Client: The target is an alpha/beta hydrolase fold domain-containing protein from Actinomycetes: MSAAVDDGWDVLRHVVHDAAQWGIDPARVAVFGESAGSMVTALAAIRARESELPLRAQVMVNPCVDLTSTAFDYHSMAEHADSPTLTLEQMEFFRRLAVPEGADPRAVSPLYADDLSGLASALVVVPTLDPVADHGRAYADRLRAAGTPVQVSEHPGAGHAFLSMPGVVPQARAARARITEFLGDLLAG

The starting nanobody is: QVQLQESGGGLVQAGGSLRLSCTTSGRTSNIFIMSWFRQAPGEEREFVGAIMVEDDITDYADSVKGRFTISRDNAKNTFYLQMNSLKTEDTAVYYCAALLSFGDGALVLVAYWGQGTQVTVSS

Backbone model:
């Protein structure tokens, strides 16, 4: 998992460098991720602020942001334990892969970052029947408390990973439209 | 890495129709979202609509919904904006903008812009 975070960061650095070389405003770059990819996205946005690399927006769809011992302590975990698209067993397996023995789980848990101020403007997409719904809400709350602009798009009745199912999950079309509008507004200037 | 060229603008009477083209070249396989924007003199740039390339799901600003349609022709690397029932307030320079994506799992998105094409709707 830390290699995946480093890889995501390296891609961001290279894209910003290439954009500047073509006369494109490097401050009009965004990052986007779903589920585990949202964790990488969030950590890349934090690294971008720390490195003073311009980043306009971050989009996190049904994010998992707490891989520490508190990962399962959220009300949504208990409430939606029977989710067909994210089981608690799958989440525990992901935690074990993401936090190898001896590693600090806080280092891959953006929820517990020391400083969440001054980050790229955020959109957090929350399907409400998702075990990790409260991960997204908690992260949005901490971003807001730190002064980072954040919008939350809640999608009642949708489950984890709904965005990839627009033919089956009707909320997916609305979520895709919301993401398109958010990115269009921010990247257009 | 990608070049965008708008075409098809011109003068049209209110109630008429016009089709704009956005021809793409370069790393066109990385296009994640193609959007259309417009800007009238003295006004801010306004979102018109967009298409997600993976599944052709579209979204439109309320001001054009039902009148404008985005489509594409992959063989020609071209996206279209079909504008029907044109009004004088649709007069603007129209831009296409591509969001390209890079990476796996966590994507980095970059915007590339065309130079614009003028649409003038006369009463």
């Amino acid at each position: 998992m830390s290699a995946a975070v480093d890889d995501g960061w390296d891609v961001l650095r290279h894209v910003v460098h290439d954009a500047a070389q073509w006369g494109i405003d490097p401050a009009r770059v965004a990052v986007f991720g779903e589920s585990a990819g949202s964790m990488v996205t969030a950590l890349a946005a934090i690294r971008a602020r720390e490195s003073e690399l311009p980043l306009r927006a971050q989009v996190m769809v049904n994010p998992c942001v707490d891989l520490t011992s508190t990962a399962f302590d959220y009300h949504s975990m208990a409430e939606h334990a029977d989710s067909p698209t994210l089981t608690l067993e799958q989440m525990e397996f992901f935690r074990r892969l993401a936090v190898p023995e001896g590693a600090d789980p806080r280092a891959v848990s953006p929820l517990y970052a020391d400083d969440l101020s001054g980050l790229a403007s955020a959109l957090v997409v929350v399907p409400t029947l998702d075990p990790v719904a409260d991960h997204g809400r908690a992260y949005a709350d901490r971003l807001r408390a730190a002064g980072t602009p954040v919008q939350v798009s809640e999608h009642p009745g949708a489950g984890h990973a709904f965005l990839s199912m627009p033919g089956v999950v009707p909320q997916a079309r609305a979520a895709r439209a919301r993401i398109t509008e958010f990115l269009g507004d921010l990247l257009a200037g | 890495q990608v070049q965008l060229q708008e075409s098809g603008g011109g003068l049209v009477q209110a109630g008429g129709s016009l089709r704009l083209s956005c021809t793409t070249s370069g790393r066109t396989s990385n296009i994640f979202i193609m959007s259309w924007f417009r800007q009238a003199p003295g006004e801010e740039r306004e979102f018109v609509g967009a298409i997600m390339v993976e599944d052709d799901i579209t979204d439109y600003a309320d001001s054009v919904k039902g009148r404008f349609t985005i489509s594409r022709d992959n063989a020609k690397n071209t996206f279209y904006l079909q504008m029907n029932s044109l009004k004088t307030e649709d007069t603007a320079v129209y831009y296409c903008a591509a969001l390209l994506s890079f990476g796996d799992g966590a994507l980095v998105l970059v915007a590339y812009w065309g130079q614009g094409t003028q649409v003038t709707v006369s009463s």

Consultant: All structures and outcomes here are computed predictions, with no experimental confirmation.

Client: Numbering each chain sequentially, what do you predict Asp55Thr/Tyr112Glu in the binder does to target engagement?

Consultant: Probably much weaker engagement. In the starting design, Asp55 in CDR2 forms a salt bridge with target Arg176, and Tyr112 in CDR3 rests against target Ile24. The changes remove a charge from one site and add one beside a hydrophobic residue at the other. The new design cannot be placed reliably, and either change could be responsible.

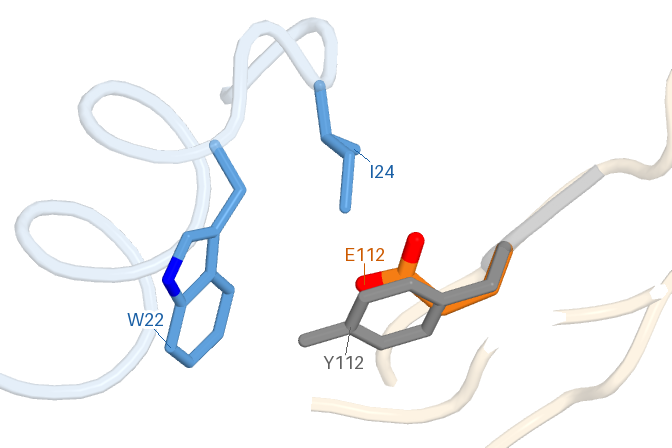
Tyr112Glu overlaid on the earlier pose near target Trp22 and Ile24, with the old side chain gray, the new one orange and target residues blue. Dashes in these pictures mark polar contacts in a single prediction; a bond that most other predictions lack is treated as absent in the text.

Client: What verdict would you give Leu107Arg/Val108Ile?

Consultant: Unfavourable; predicted binding goes down. In CDR3, Arg107 keeps leucine's backbone hydrogen bond and contact with target Phe32. Ile108 still meets target Val11, Leu12 and Val15, and also reaches Val31. These contacts don't explain the decline.

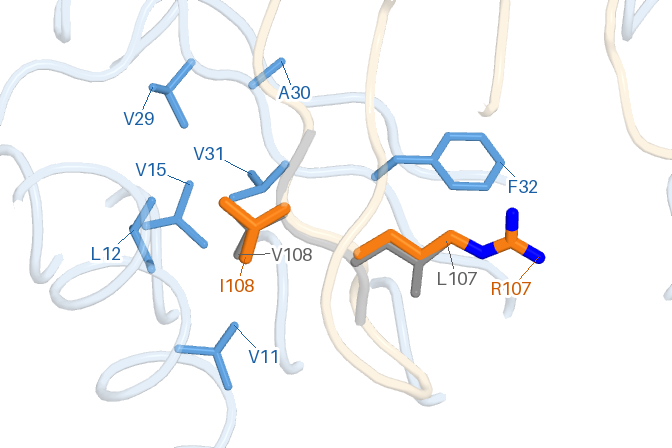
Leu107Arg/Val108Ile with target Val11, Leu12, Val15 and Val29 through Phe32.

Client: What is the expected binding outcome of Ile57Val?

Consultant: Probably unchanged binding. The shorter CDR2 side chain trades contact with target Pro166 and Arg173 for Arg176, so the extra methyl group seems dispensable. The starting sequence remains the best design so far.

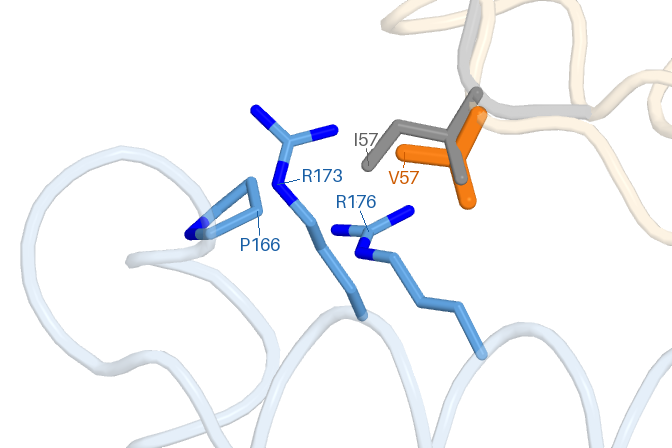
Ile57Val with target Pro166, Arg173 and Arg176.

Client: Predict the consequence of Gly103Ser/Val110Ile.

Consultant: Probably far weaker engagement. In the starting CDR3, Gly103 only grazes target Val11, while Val110 sits against target Val15 and Val29. No dependable arrangement emerges after the changes. Serine may restrict a turn that needs glycine's flexibility, or isoleucine may crowd a snug site.

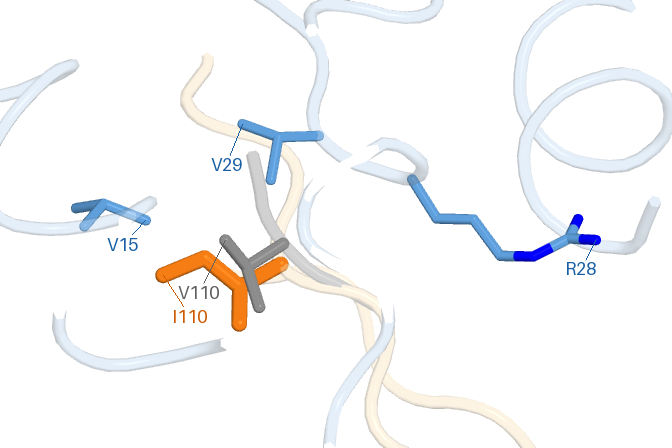
Val110Ile overlaid on the earlier pose, with target Val15, Arg28 and Val29.

Client: How would you judge Asp55Val?

Consultant: Neutral; modelled binding is flat, and the change is not kept. Valine gives up the salt bridge to target Arg176 but lies against that residue and Pro166. Either the bridge contributes little or the nonpolar contact makes up for it.

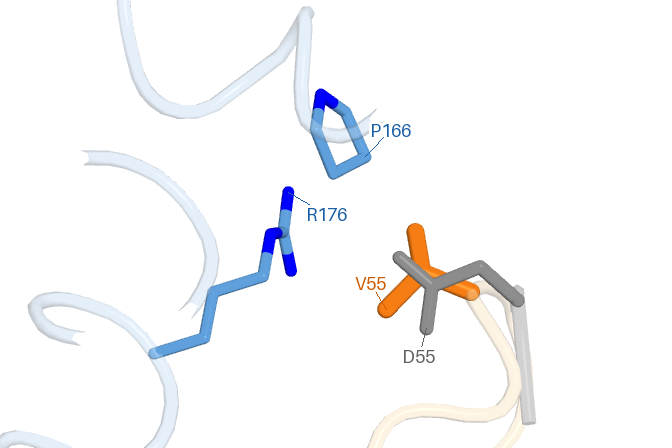
Asp55Val with target Pro166 and Arg176.

Client: What should I expect from Val110Glu?

Consultant: Greatly diminished binding is predicted. Valine suits the hydrophobic patch formed by target Val15 and Val29, whereas the glutamate design has no convincing placement. The likely reason is the cost of taking a charged group out of water and burying it there.

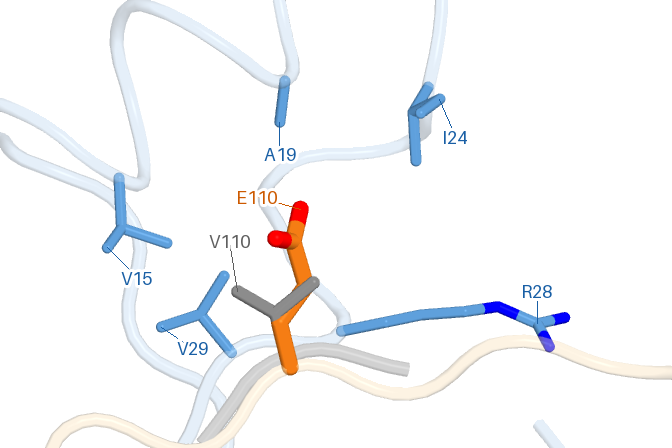
Val110Glu with target Val15, Ala19, Ile24, Arg28 and Val29.

Client: What do you predict for Asp55Ala/Leu109Ser?

Consultant: Probably much weaker engagement. Binder Leu109 hydrogen-bonds backbone to backbone with target Ala30 and nestles among Ala30, Phe32 and Leu183. The new design's position is uncertain. Since position 55 tolerates valine, I suspect small, polar serine more than the loss of aspartate, though neither change is isolated.

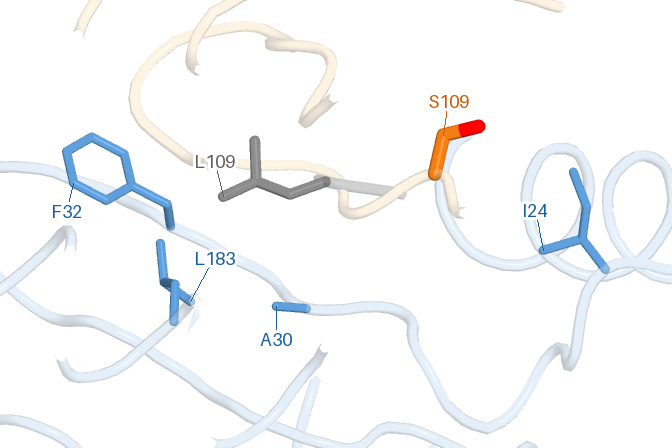
Leu109Ser overlaid on the earlier pose, with target Ile24, Ala30, Phe32 and Leu183.

Client: Your verdict on Ile33Val/Leu107Trp?

Consultant: Strongly unfavourable; computed binding falls sharply. Beforehand, Ile33 in CDR1 touches target Thr180 and binder Leu107 pairs with target Phe32. Afterwards, no contacts can be assigned with confidence. Bulky tryptophan might disturb the backbone pairing, but shortening residue 33 could matter too.

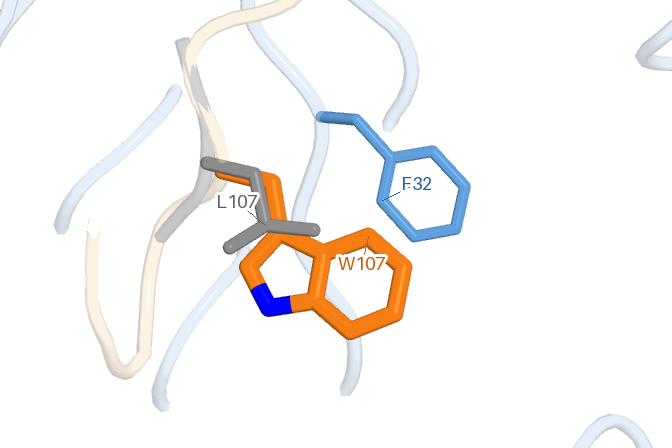
Leu107Trp with target Phe32.

Client: What is the expected outcome of Ala50Phe/Ala106Phe?

Consultant: Greatly improved binding is expected, making this the best design so far. In CDR2, Ala50 hardly reaches target Thr180, whereas Phe50 lies along the helix at Arg176, Ala177 and Thr180. In CDR3, Ala106 meets only target Val40, while Phe106 adds Gly8, Val31, Thr41 and Ala44. Both rings plausibly fill space that alanine leaves empty, though their contributions can't be separated.

Other contacts shift too. Binder Phe47 gains target Ala177, binder Asp59 moves from Ala177 to Arg173, and binder Trp113 gains Gly184, while binder Leu99 draws away from Leu183.

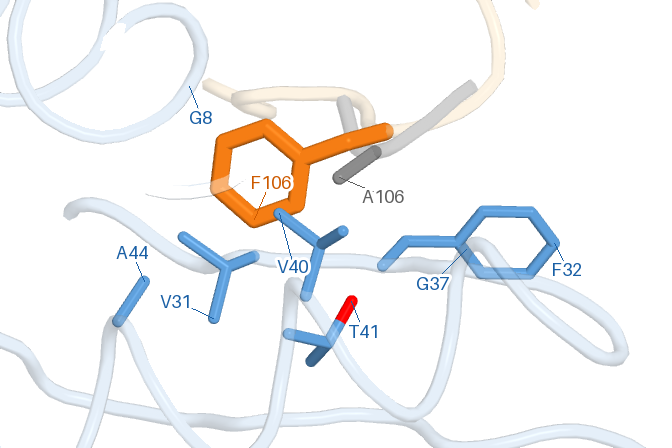
Ala106Phe with target Gly8, Val31, Val40, Thr41 and Ala44.

Client: With both phenylalanines carried forward, predict the consequence of Ala111Val.

Consultant: Probably far weaker engagement. Either side chain at this CDR3 position touches target Leu187, but with valine, framework residues Phe47 and Trp113 lose their new contacts and binder Asp59 returns to target Ala177. I infer that the branched side chain lacks room and nudges the binder out of place.

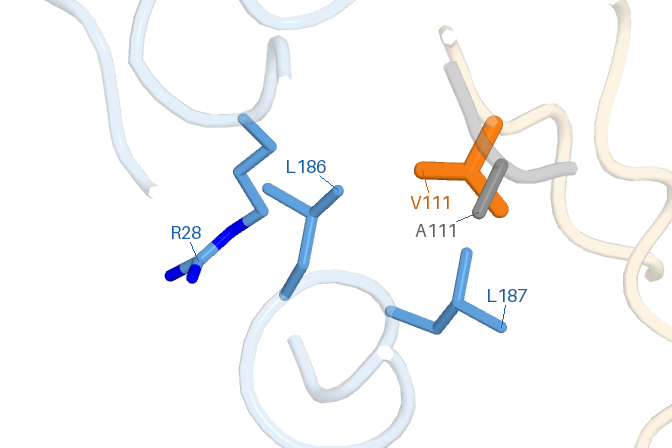
Ala111Val with target Arg28, Leu186 and Leu187.

Client: What verdict would you give Ile57Val/Leu107Arg?

Consultant: Favourable; predicted binding goes up, and both changes are kept. Like isoleucine, Val57 touches target Pro166 and Arg173, and Arg107 preserves the backbone bond and contact with target Phe32, so the contacts offer no explanation. Earlier, Ile57Val is neutral alone and Leu107Arg fares worse when paired with Val108Ile. Their effects may depend on the surrounding sequence, or Val108Ile may account for that decline.

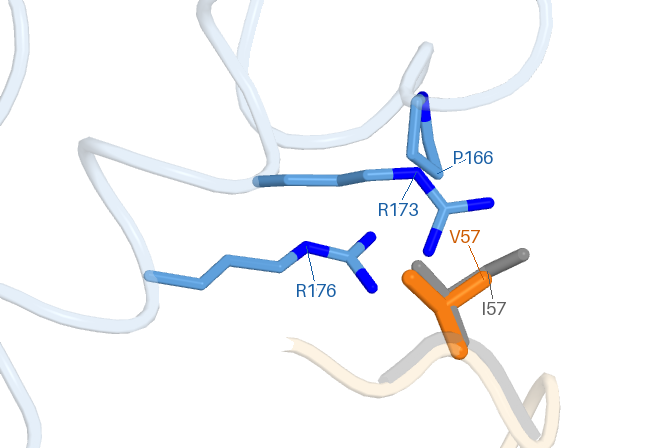
Ile57Val with target Pro166, Arg173 and Arg176.

Client: What outcome do you expect for Asp55Tyr/Leu109Asp?

Consultant: Probably greatly diminished binding. The changes remove the salt-bridge partner of target Arg176 and put a charge where leucine meets target Ala30 and Phe32, and no trustworthy complex results. As with serine, this suggests that binder position 109 needs a hydrophobic side chain, although both designs also alter position 55.

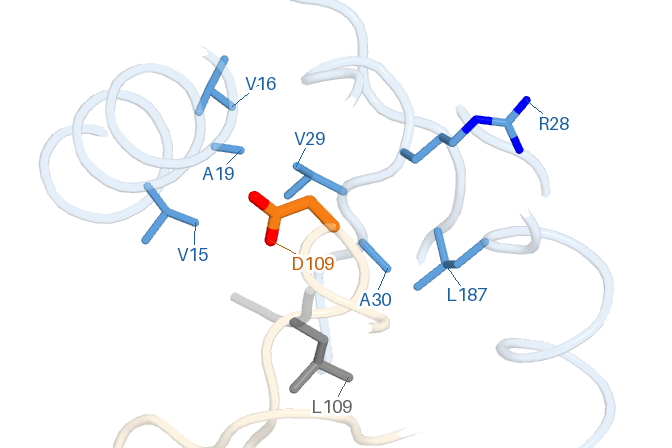
Leu109Asp overlaid on the earlier pose, with target residues including Val15, Val29, Ala30 and Leu187.

Client: Predict the effect of Phe50Ala/Met52Leu on engagement.

Consultant: Probably much weaker engagement. Ala50 retains only target Thr180, giving up Arg176 and Ala177, while Leu52 touches Arg176 as methionine does. Binder Thr58 loses a backbone hydrogen bond to target Arg173, and binder Asp59 leaves Arg173 and sits near the like charge of target Glu181. This points to the ring as a support for CDR2, but Met52Leu may share the blame.

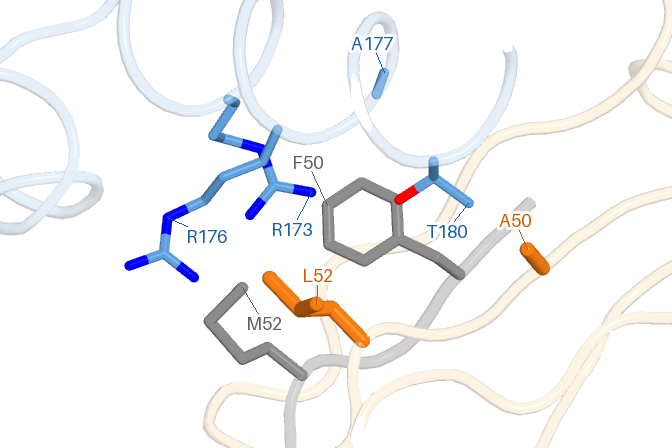
Phe50Ala/Met52Leu with target Arg173, Arg176, Ala177 and Thr180.

Client: How would you judge Arg107Lys?

Consultant: Neutral; predicted binding holds level, so arginine stays. Lysine is also long and positively charged, and it makes the same backbone bond and contact with target Phe32. Arginine's particular end group seems unnecessary.

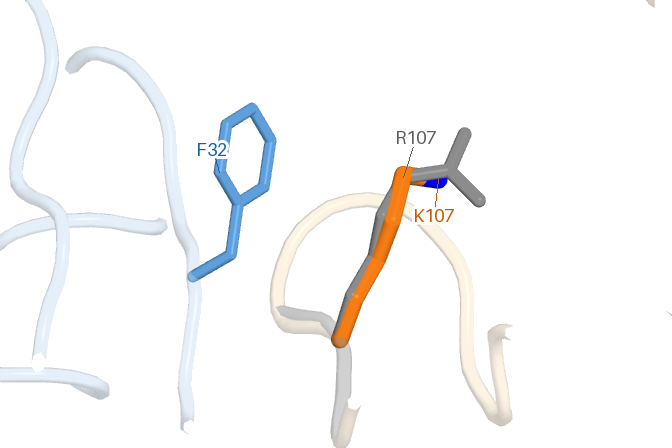
Arg107Lys with target Phe32.

Client: What is the expected binding outcome of Leu99Phe?

Consultant: Improved binding is expected, and this becomes the best design so far. At the base of CDR3, Leu99 only brushes target Leu183 and Leu187. Phe99 settles against both and against Gly184, while binder Leu109 regains contact with target Leu183. The larger ring appears to close a hydrophobic gap, where the glycine leaves room to approach the helix.

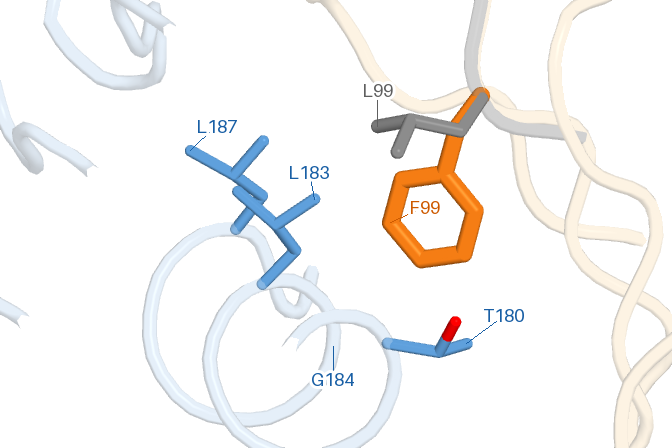
Leu99Phe with target Thr180, Leu183, Gly184 and Leu187.

Client: What do you predict for Phe102Tyr/Arg107His?

Consultant: Probably no change in engagement, and neither change is kept. In CDR3, Phe102 touches target Val15 and Trp22, whereas tyrosine retains only Val15. His107 maintains the backbone bond and contact with target Phe32, which the binder's own Phe32 now also meets. These differences may be minor or may cancel.

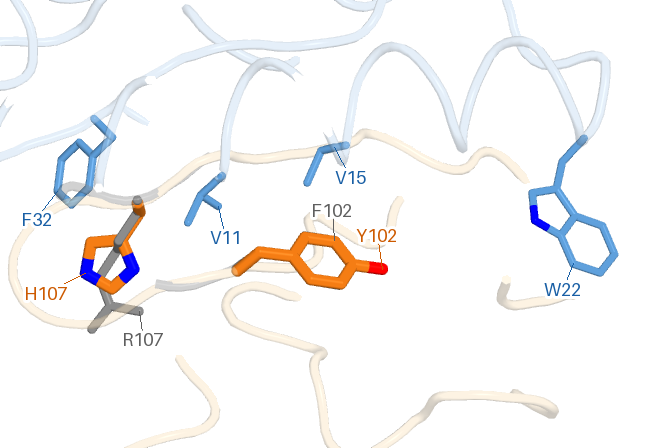
Phe102Tyr/Arg107His with target Val11, Val15, Trp22 and Phe32.

Client: Which design is best overall?

Consultant: The one carrying Ala50Phe/Ile57Val/Leu99Phe/Ala106Phe/Leu107Arg. It is predicted to bind far better than the start, with a confidently modelled interface.

Its sequence is: QVQLQESGGGLVQAGGSLRLSCTTSGRTSNIFIMSWFRQAPGEEREFVGFIMVEDDVTDYADSVKGRFTISRDNAKNTFYLQMNSLKTEDTAVYYCAAFLSFGDGFRVLVAYWGQGTQVTVSS

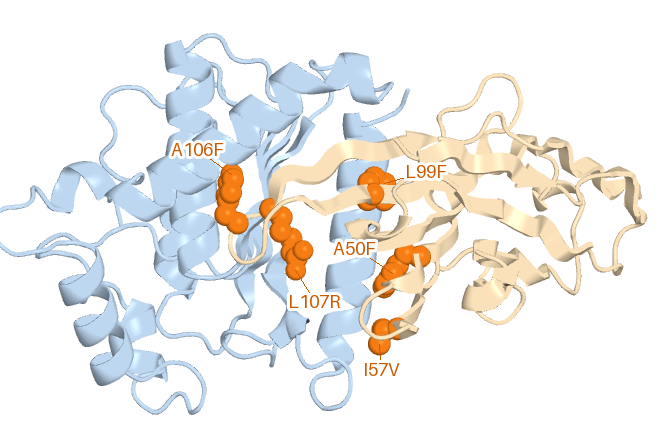
The whole final complex, with the target pale blue, the binder pale orange and side chains that differ from the start as orange spheres.

Client: What does this target want from a binder?

Consultant: The predictions favour a largely hydrophobic CDR3 whose backbone, at 107 and 109, pairs with the target strand at Phe32 and Ala30. Binder Val108, Leu109 and Val110 cover the nonpolar surface alongside. They also favour phenylalanine where smaller residues scarcely reach: at binder 50 and 99 along the target's C-terminal helix, and at 106 beside target Val31 and Val40. Only the gain at 99 is isolated.

There is latitude elsewhere in the binder. Position 55 accepts aspartate or valine, 57 takes isoleucine or valine, and 107 accommodates arginine, lysine or, alongside Tyr102, histidine. The predictions argue for keeping Ala111 small and avoiding negative charge at 110. Less directly, since the evidence comes from paired changes, they discourage polar residues at 109, isoleucine at 108 or 110, tryptophan at 107 and glutamate at 112.